# Antibody Recognition of a Nucleotidyltransferase Domain

A lysine projects from a loop of the target, where an antibody meets it with nonpolar packing, a hydrogen bond and a salt bridge. It belongs to a polymerase beta nucleotidyltransferase domain-containing protein from the Microgenomates group. Nothing here has been measured: structures and effects on binding alike are a model's predictions.

Target sequence: MLDFKISQLLGRIVYKYLPKDSYNAFVFGSRATGKNRKFSDLDLGIKGPKPLTPKEYILIKNDLDDSDIPYRVDLVDFAKVNNKFKQILNSSIIKI

Starting antibody Fv: VH: QVQLQESGPGLVKPSQTLSLTCSFSGFSLNRFEIMVGWIRQPSGKGLEWLAYIMFFGATEYNPSLKSRLTISKDTSKNQVSLKITSVTAADTAVYFCARTHAYIINYWGQGTLVTVSS VL: DIQMTQSTSSLSASVGDRVTITCRASQRIDNLLAWYQQKPGKAVKLLIYYASKLQSGVPSRFSGSGSGTDYTLTISSLQQEDFATYFCQQFYDLPPTFGQGTKLEIK

A model of the two together, with the target as the first chain:
């Protein structure tokens, strides 16, 4: 479902900027359920005790864009999403 | 092509509520990294950020103005609106609608002048 | 709030000139800076983001440089359509803040 090398790269990028003890990174959406196309976007969620600052969001997004990941990564801060959207967490996710 | 167009009242009396609408086309507010928001410029002065709204409804406001600002969206109409309560002469400005990608403002509207005067 | 200062409010130049516009932040902003072009009655246009990356569709005569607190926008050979006001903007922290602008006028 998710390539191990891609999973490792996602973790290295996120946790370069965020403490692993308090922030959880996970893949959700079509790649987590296995309904993705080969080159469709990857939905990457982050959930922690407070919203990401613009600097944290931008630095993580920039490193994702500059990486060897062969598709676009949509970065979502779950501290900012509404309760309707949080229902996605009831579906399959892939912890990073 | 991406377009944003502001509409507003032109003239507002002090103490009233200023209401602005941004109609946009060429994109939908349907990706997590896209925000639509408002920036203003008083005559001969610098630009001041007011607010952003996101696809999933989250909002960010300029803290110095937060108590007076409300940003909202109507996704079925591709519209974003801003209300500023209790306006004074200091709120006279050109108001710009803007679209961001990951906090980078990549599209602006042409702006609409709002004057607060008795 | 992070203050952005453009020390020059107005600049006179001729077509073909090399022009440099400067912007200073009140703290380090890690290259999280954009440059914009504003003409009266027109939509503001993004030129440069991440301090040095050229926005798609922007002519290559525009370039950005700098680091830390000090940033520059350079126009290598000024064209007639480049007479405008130029703003820097930081997006390192909220609220995003702008320089007061540098107006580039025809000599």
């Amino acid at each position: 479902m998710l390539d191990f090398k891609i999973s490792q790269l996602l973790g290295r990028i996120v946790y370069k900027y965020l403490p692993k003890d308090s922030y959880n990174a996970f893949v959700f959406g079509s790649r987590a359920t296995g309904k993705n196309r080969k080159f469709s976007d990857l939905d990457l969620g982050i959930k922690g005790p407070k919203p990401l600052t613009p600097k944290e969001y931008i630095l993580i997004k920039n490193d994702l864009d500059d990486s060897d990941i062969p598709y676009r990564v949509d970065l979502v801060d779950f501290a900012k999403v509404n309760n309707k959207f949080k229902q996605i967490l009831n579906s399959s996710i892939i912890k990073i | 092509q991406v377009q944003l167009q502001e509409s507003g009242p032109g003239l507002v009396k002090p103490s009233q509520t200023l209401s602005l609408t941004c109609s946009f086309s060429g994109f939908s507010l349907n990706r997590f990294e896209i925000m639509v928001g408002w920036i203003r410029q008083p005559s001969g002065k610098g630009l001041e950020w007011l607010a952003y709204i996101m696809f999933f409804g989250a909002t960010e406001y300029n803290p110095s103005l937060k108590s007076r600002l409300t940003i909202s969206k109507d996704t079925s109409k591709n519209q974003v609106s801003l209300k500023i309560t209790s306006v004074t002469a200091a709120d006279t400005a050109v108001y710009f609608c803007a679209r961001t990608h990951a906090y980078i403002i990549n599209y602006w509207g042409q702006g609409t002048l709002v004057t607060v005067s008795s | 709030d992070i203050q952005m200062t453009q020390s020059t409010s107005s600049l006179s130049a001729s077509v073909g000139d090399r022009v440099t516009i400067t912007c200073r932040a009140s703290q380090r902003i890690d290259n999280l800076l954009a440059w914009y072009q504003q003409k009266p009655g027109k939509a503001v246009k993004l030129l440069i983001y991440y301090a040095s990356k050229l926005q798609s569709g922007v002519p290559s005569r525009f370039s950005g440089s700098g680091s830390g607190t000090d940033y520059t926008l350079t126009i290598s050979s000024l064209q007639q359509e480049d007479f405008a006001t130029y703003f820097c903007q930081q997006f390192y922290d909220l609220p995003p803040t702008f320089g007061q602008g540098t107006k580039l006028e025809i000599k």

Antibody residues carry H: or L: for the heavy or light chain and are numbered sequentially along each. Target residues, such as that lysine, K80, have no prefix. Each candidate is made from and compared with the reference, the best design so far, and its edits carry forward only if it becomes the reference.

## 1. H:E33N

In CDR-H1, H:E33 forms a salt bridge with K61 while lying near the like charge of D74. With asparagine in its place, predicted binding is greatly reduced. The candidate cannot be placed reliably on the target, but losing the charge that pairs with K61 is a likely cause.

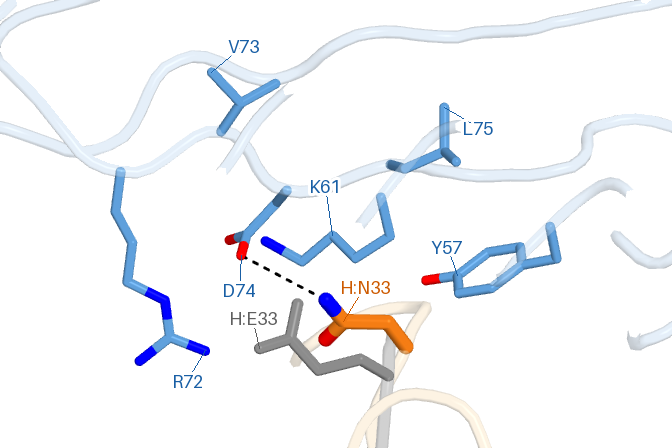
H:E33N with Y57, K61, R72 and D74, showing the old side chain in gray, the new in orange and target residues in blue. These views use one predicted model apiece and draw its polar contacts as dashes; some don't hold up in repeat predictions, and the text doesn't count them.

## 2. H:R31Y

Tyrosine replaces H:R31, which pairs with D41 and sits close to the positive R72. Predicted binding is reduced. The resulting pose is uncertain; presumably a neutral ring cannot reproduce arginine's attraction to the aspartate.

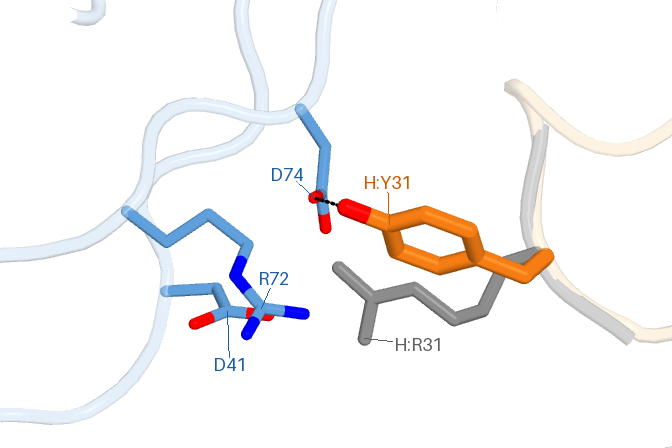
H:R31Y with target residues D41, R72 and D74.

## 3. H:I34E + L:D93T

H:I34, which has no stable target contact, becomes glutamate, while L:D93, grazing P54, becomes threonine. Predicted binding is improved, and this candidate becomes the reference. Neither new residue holds on to the target, and K80 loses its packing with H:A58 and its salt bridge with H:E60. The contacts do not explain the gain, and neither edit can be credited alone.

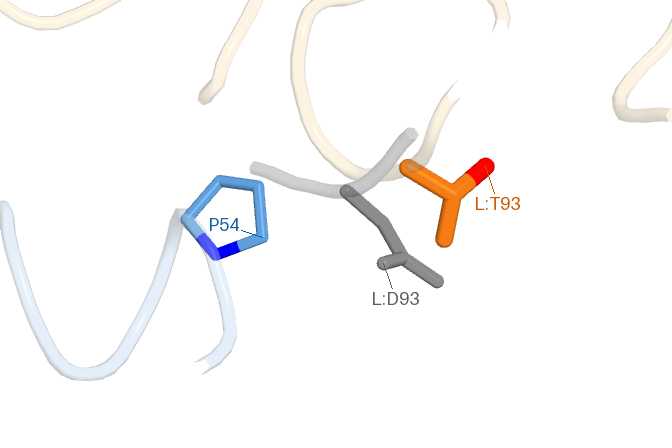
L:D93T beside the target's P54.

## 4. H:G57D

Aspartate adds a side chain at H:G57, a CDR-H2 residue with no lasting target contact. Predicted binding is greatly improved, and the edit joins the reference.

H:D57 lies against N82, K84 and F85 and forms a salt bridge with K84. Elsewhere, H:F32 gains a backbone hydrogen bond to D74 and contact with L75, and H:E33 settles against K61, away from D74, although L:Y50 stops packing against N62. The gain probably reflects a new charge pair on a newly covered surface, perhaps helped by a better seated CDR-H1.

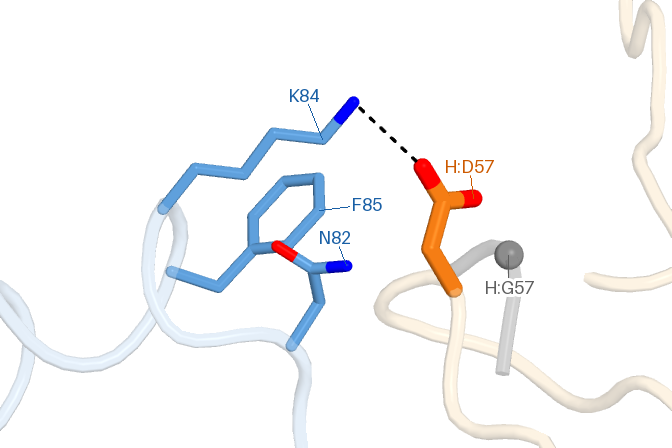
H:G57D with N82, K84 and F85 of the target.

## 5. H:Y103A

H:Y103 in CDR-H3 rests on the helical residues P54, Y57 and I58 and hydrogen-bonds to K80. Cutting it back to alanine leaves predicted binding sharply reduced. No dependable pose emerges. A methyl group likely cannot replace a ring and hydroxyl that span the gap from helix to loop.

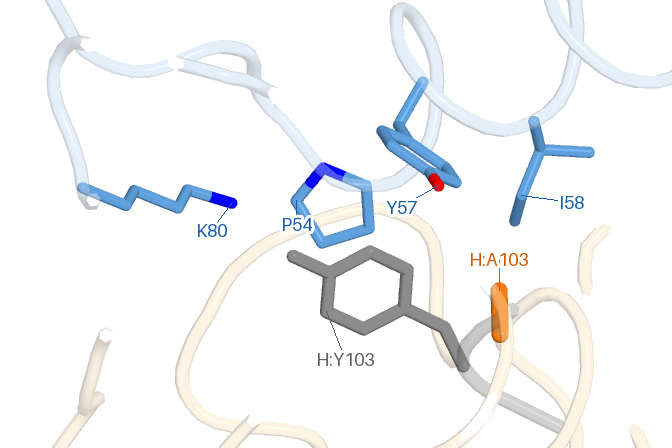
H:Y103A laid onto the reference pose, with P54, Y57, I58 and K80.

## 6. H:F32Y + H:A58G

This candidate adds a hydroxyl to H:F32, which nestles among Y57, L75, V76, D77 and K80, and removes the methyl of H:A58, which again touches K80. Predicted binding is greatly reduced.

Tyrosine keeps the old contacts except K80, and glycine only brushes K80 and N82. H:E33 loses its packing against K61 and approaches D74. A poorly accommodated hydroxyl or a more flexible CDR-H2 could be responsible, but the effects cannot be separated.

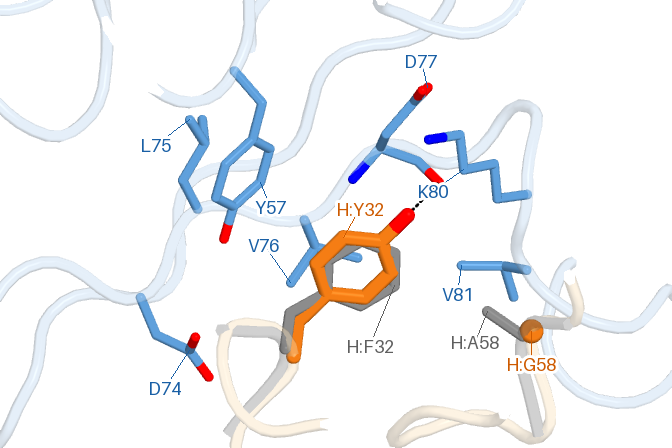
H:F32Y + H:A58G with Y57, L75, V76, D77 and K80.

## 7. H:F32M

Methionine replaces the same phenylalanine, whose packing is accompanied by a backbone hydrogen bond to D74. Predicted binding is essentially unchanged, so the reference stands. H:M32 keeps that bond and contacts L75 and V76, while H:E33 loses its K61 packing and L:Y50 its hydrogen bond to N62. A flexible nonpolar chain appears sufficient against this strand.

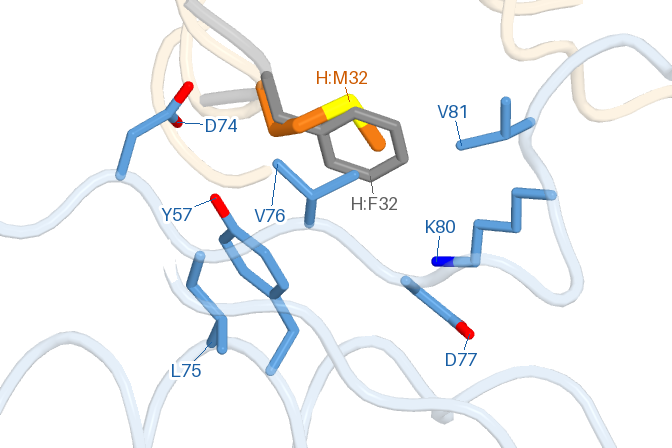
H:F32M with Y57, D74, L75 and V76.

## 8. H:R31D + H:Y103G

H:R31, paired with D41 and now resting against R72 and D74, becomes aspartate. H:Y103, which links the P54 helix to K80, becomes glycine. Together they leave predicted binding greatly reduced, with no trustworthy pose. The alanine candidate suggests that losing the tyrosine could suffice, and an acid near D41 may add repulsion.

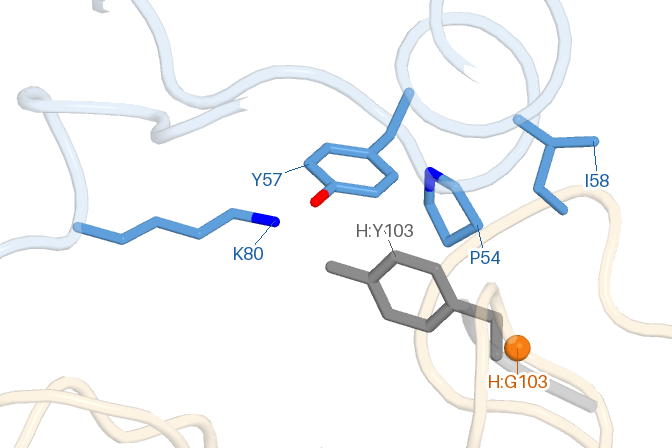
H:Y103G laid onto the reference pose, with P54, Y57, I58 and K80.

## 9. H:F55R

Arginine replaces H:F55, a CDR-H2 residue that only skims D74. Predicted binding is improved, making this the new reference. H:R55 forms salt bridges with the strand residues D43 and D74, an acidic patch that plausibly suits a guanidinium group better than a phenyl ring. This seems to outweigh H:E33 nearing D65 and L:Y92 losing its backbone hydrogen bond with K55.

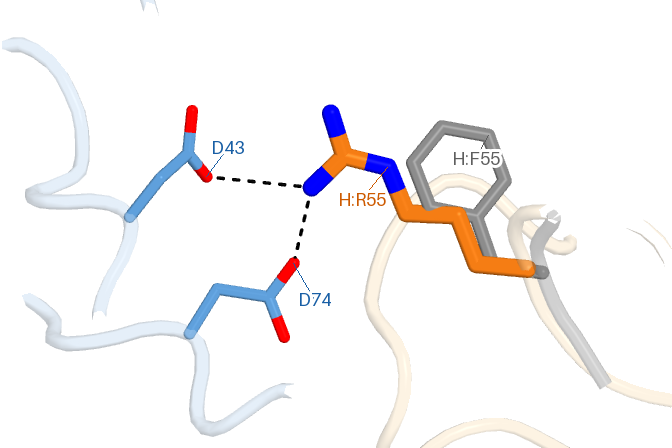
H:F55R with the target's D43 and D74.

## 10. H:F32R

Here arginine replaces H:F32 in its seat among Y57, L75, V76, D77 and K80. Predicted binding is reduced. H:R32 leaves that surface to pair with D41 and lie against the positive R72, and H:R31 loses both partners. The edit apparently sacrifices packing for a salt bridge the antibody already had. New contacts from H:E33 to the L75 backbone and from H:A58 to V81 do not make up the difference.

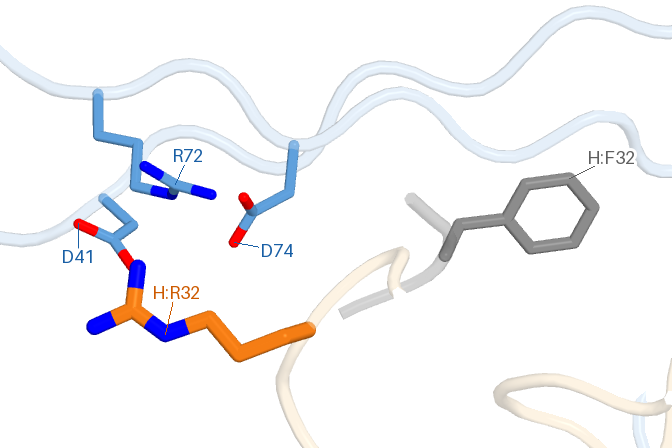
H:F32R with D41, R72 and D74, the reference laid onto the candidate's pose.

## 11. H:R55Q + H:E60R

Glutamine replaces H:R55, the partner of D43 and D74, and arginine replaces H:E60, which once more pairs with K80. The candidate's predicted binding is reduced.

H:Q55 merely grazes V76, and H:R60 makes only glancing contact with P51 and K80. L:Y92 and L:L94 also lose their packing against K55 and P54, respectively. The missing salt bridges are a likely cause, though each edit's share is unresolved.

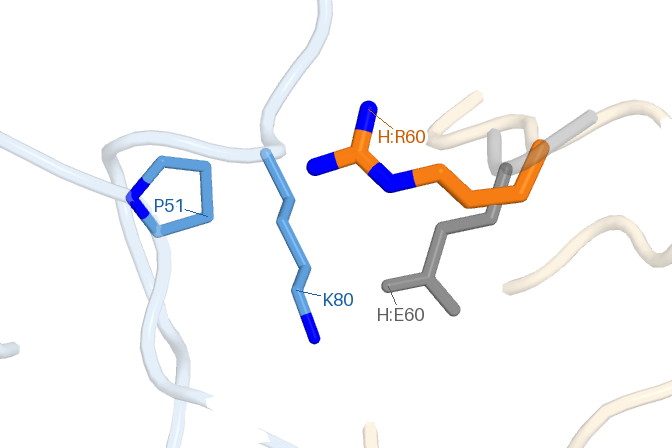
H:E60R with P51 and K80.

## 12. H:F32M

Methionine again replaces the ring lying between Y57 and the L75 strand, now in a reference containing H:R55. Predicted binding is about the same, and phenylalanine stays. H:M32 keeps the backbone bond to D74 and lies along D74, L75 and V76, while L:Y92 regains its backbone bond with K55. Nonpolar contact again seems to matter more than aromaticity.

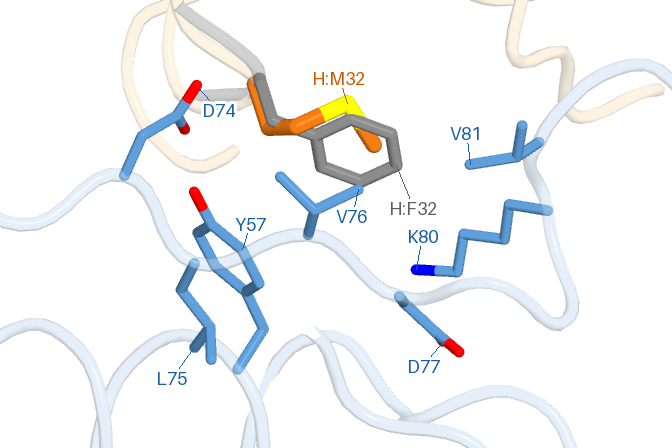
H:F32M alongside D74, L75, V76 and D77.

## 13. L:D30W

L:D30 in CDR-L1 forms a salt bridge with K55. Exchanging it for tryptophan leaves predicted binding effectively unchanged. The indole leans on K55, so packing may compensate for the charge pair, or that pair may contribute little.

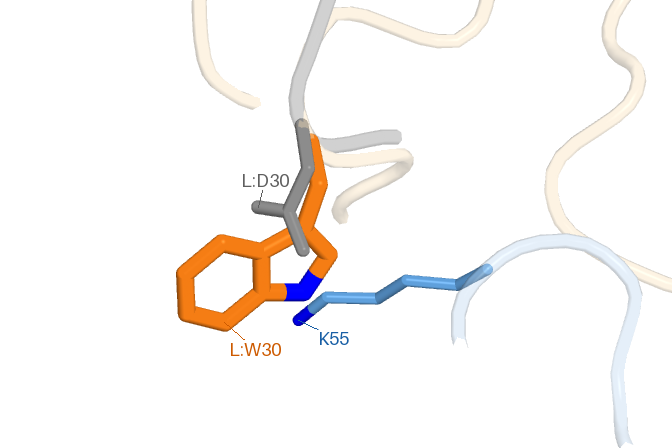
L:D30W beside the target's K55.

## 14. H:R31E

Glutamate reverses the charge of H:R31, which pairs with D41 and touches R72 and D74. Predicted binding is greatly reduced. H:E31 makes no persistent target contact. Repulsion from D41 and D74 would explain why an acid appears to cost more than the neutral tyrosine did in an earlier reference.

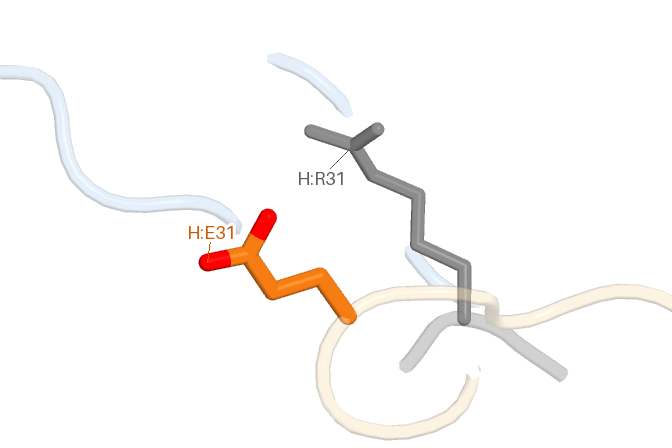
H:R31E, the reference laid onto the candidate's pose, with no target residue near enough to draw.

## 15. L:F91Y

Tyrosine adds a hydroxyl to L:F91, which sits against I58 from CDR-L3. Predicted binding remains much the same. The ring still meets I58, and L:Y92 recovers its backbone bond with K55. Either aromatic residue seems able to cover the isoleucine.

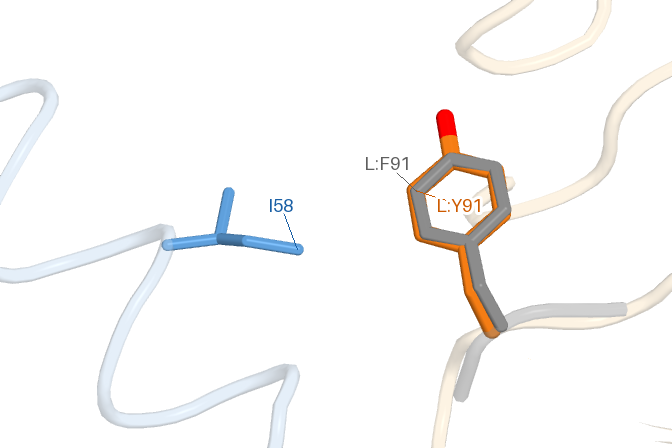
L:F91Y with the target's I58.

## 16. H:N30S

Serine shortens H:N30, which has only a faint contact with D74. Predicted binding is practically unchanged. H:S30 touches D74 just as lightly, suggesting that neither side chain contributes much.

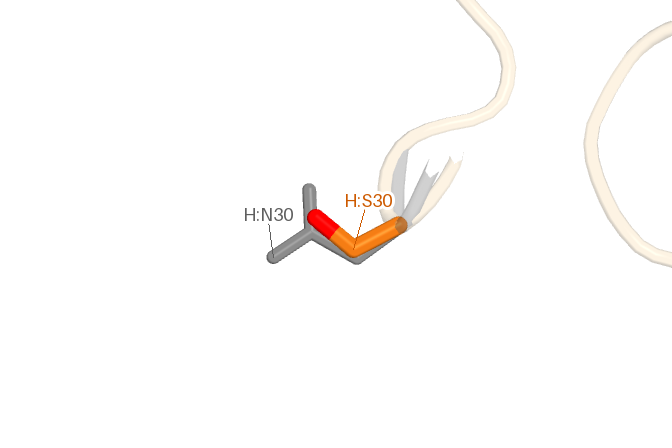
H:N30S, with no target residue close enough to be shown.

## 17. H:E60Q

Glutamine removes the charge of H:E60, which both rests against K80 and forms a salt bridge with it. This leaves predicted binding about unchanged. The packing survives without the bridge, so the negative charge appears dispensable. The reduction in candidate 11 therefore more likely arises from losing H:R55, placing arginine near K80, or both.

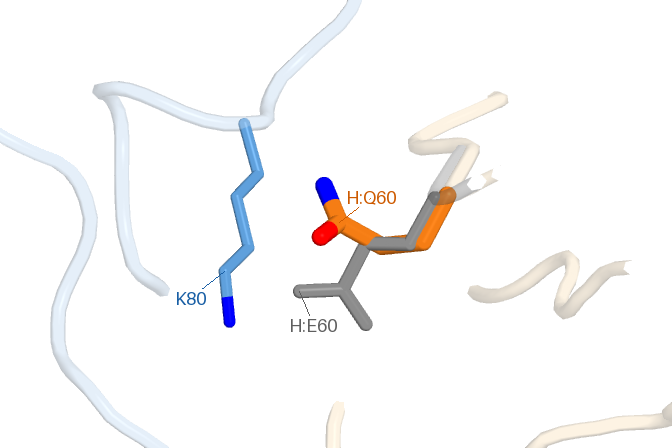
H:E60Q beside the target's K80.

## The resulting design

The best design is candidate 9, carrying H:I34E + H:F55R + H:G57D + L:D93T. Its predicted binding is greatly improved over the start, and its interface is modelled with confidence.

Final sequence: VH: QVQLQESGPGLVKPSQTLSLTCSFSGFSLNRFEEMVGWIRQPSGKGLEWLAYIMRFDATEYNPSLKSRLTISKDTSKNQVSLKITSVTAADTAVYFCARTHAYIINYWGQGTLVTVSS VL: DIQMTQSTSSLSASVGDRVTITCRASQRIDNLLAWYQQKPGKAVKLLIYYASKLQSGVPSRFSGSGSGTDYTLTISSLQQEDFATYFCQQFYTLPPTFGQGTKLEIK

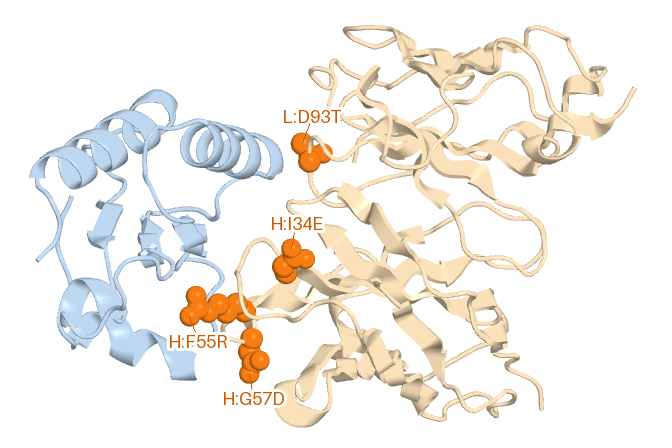
The whole final complex, with the target pale blue, the antibody pale orange and side chains that differ from the start as orange spheres.

## What this target wants from a binder

The predictions favor heavy-chain loops that match the target's charges locally: arginine at H:31 for D41, arginine at H:55 for D43 and D74, glutamate at H:33 for K61, and aspartate at H:57 for K84. They also favor tyrosine at H:103, spanning P54, Y57, I58 and K80, and a nonpolar residue at H:32, either phenylalanine or methionine, against L75 and V76. H:F56 covers a hydrophobic patch including F28, V81 and F85, although no candidate tests it. H:I34E + L:D93T is favored as a pair, for unclear reasons.

Not every modelled salt bridge is needed. Those to K55 and K80 can give way to packing by L:W30 and H:Q60, and conservative edits at H:30 and L:91 are tolerated.

The predictions disfavor an acid or tyrosine at H:31, asparagine at H:33, arginine at H:32 and a small residue at H:103. They also count against H:F32Y + H:A58G and H:R55Q + H:E60R, each judged only as a pair.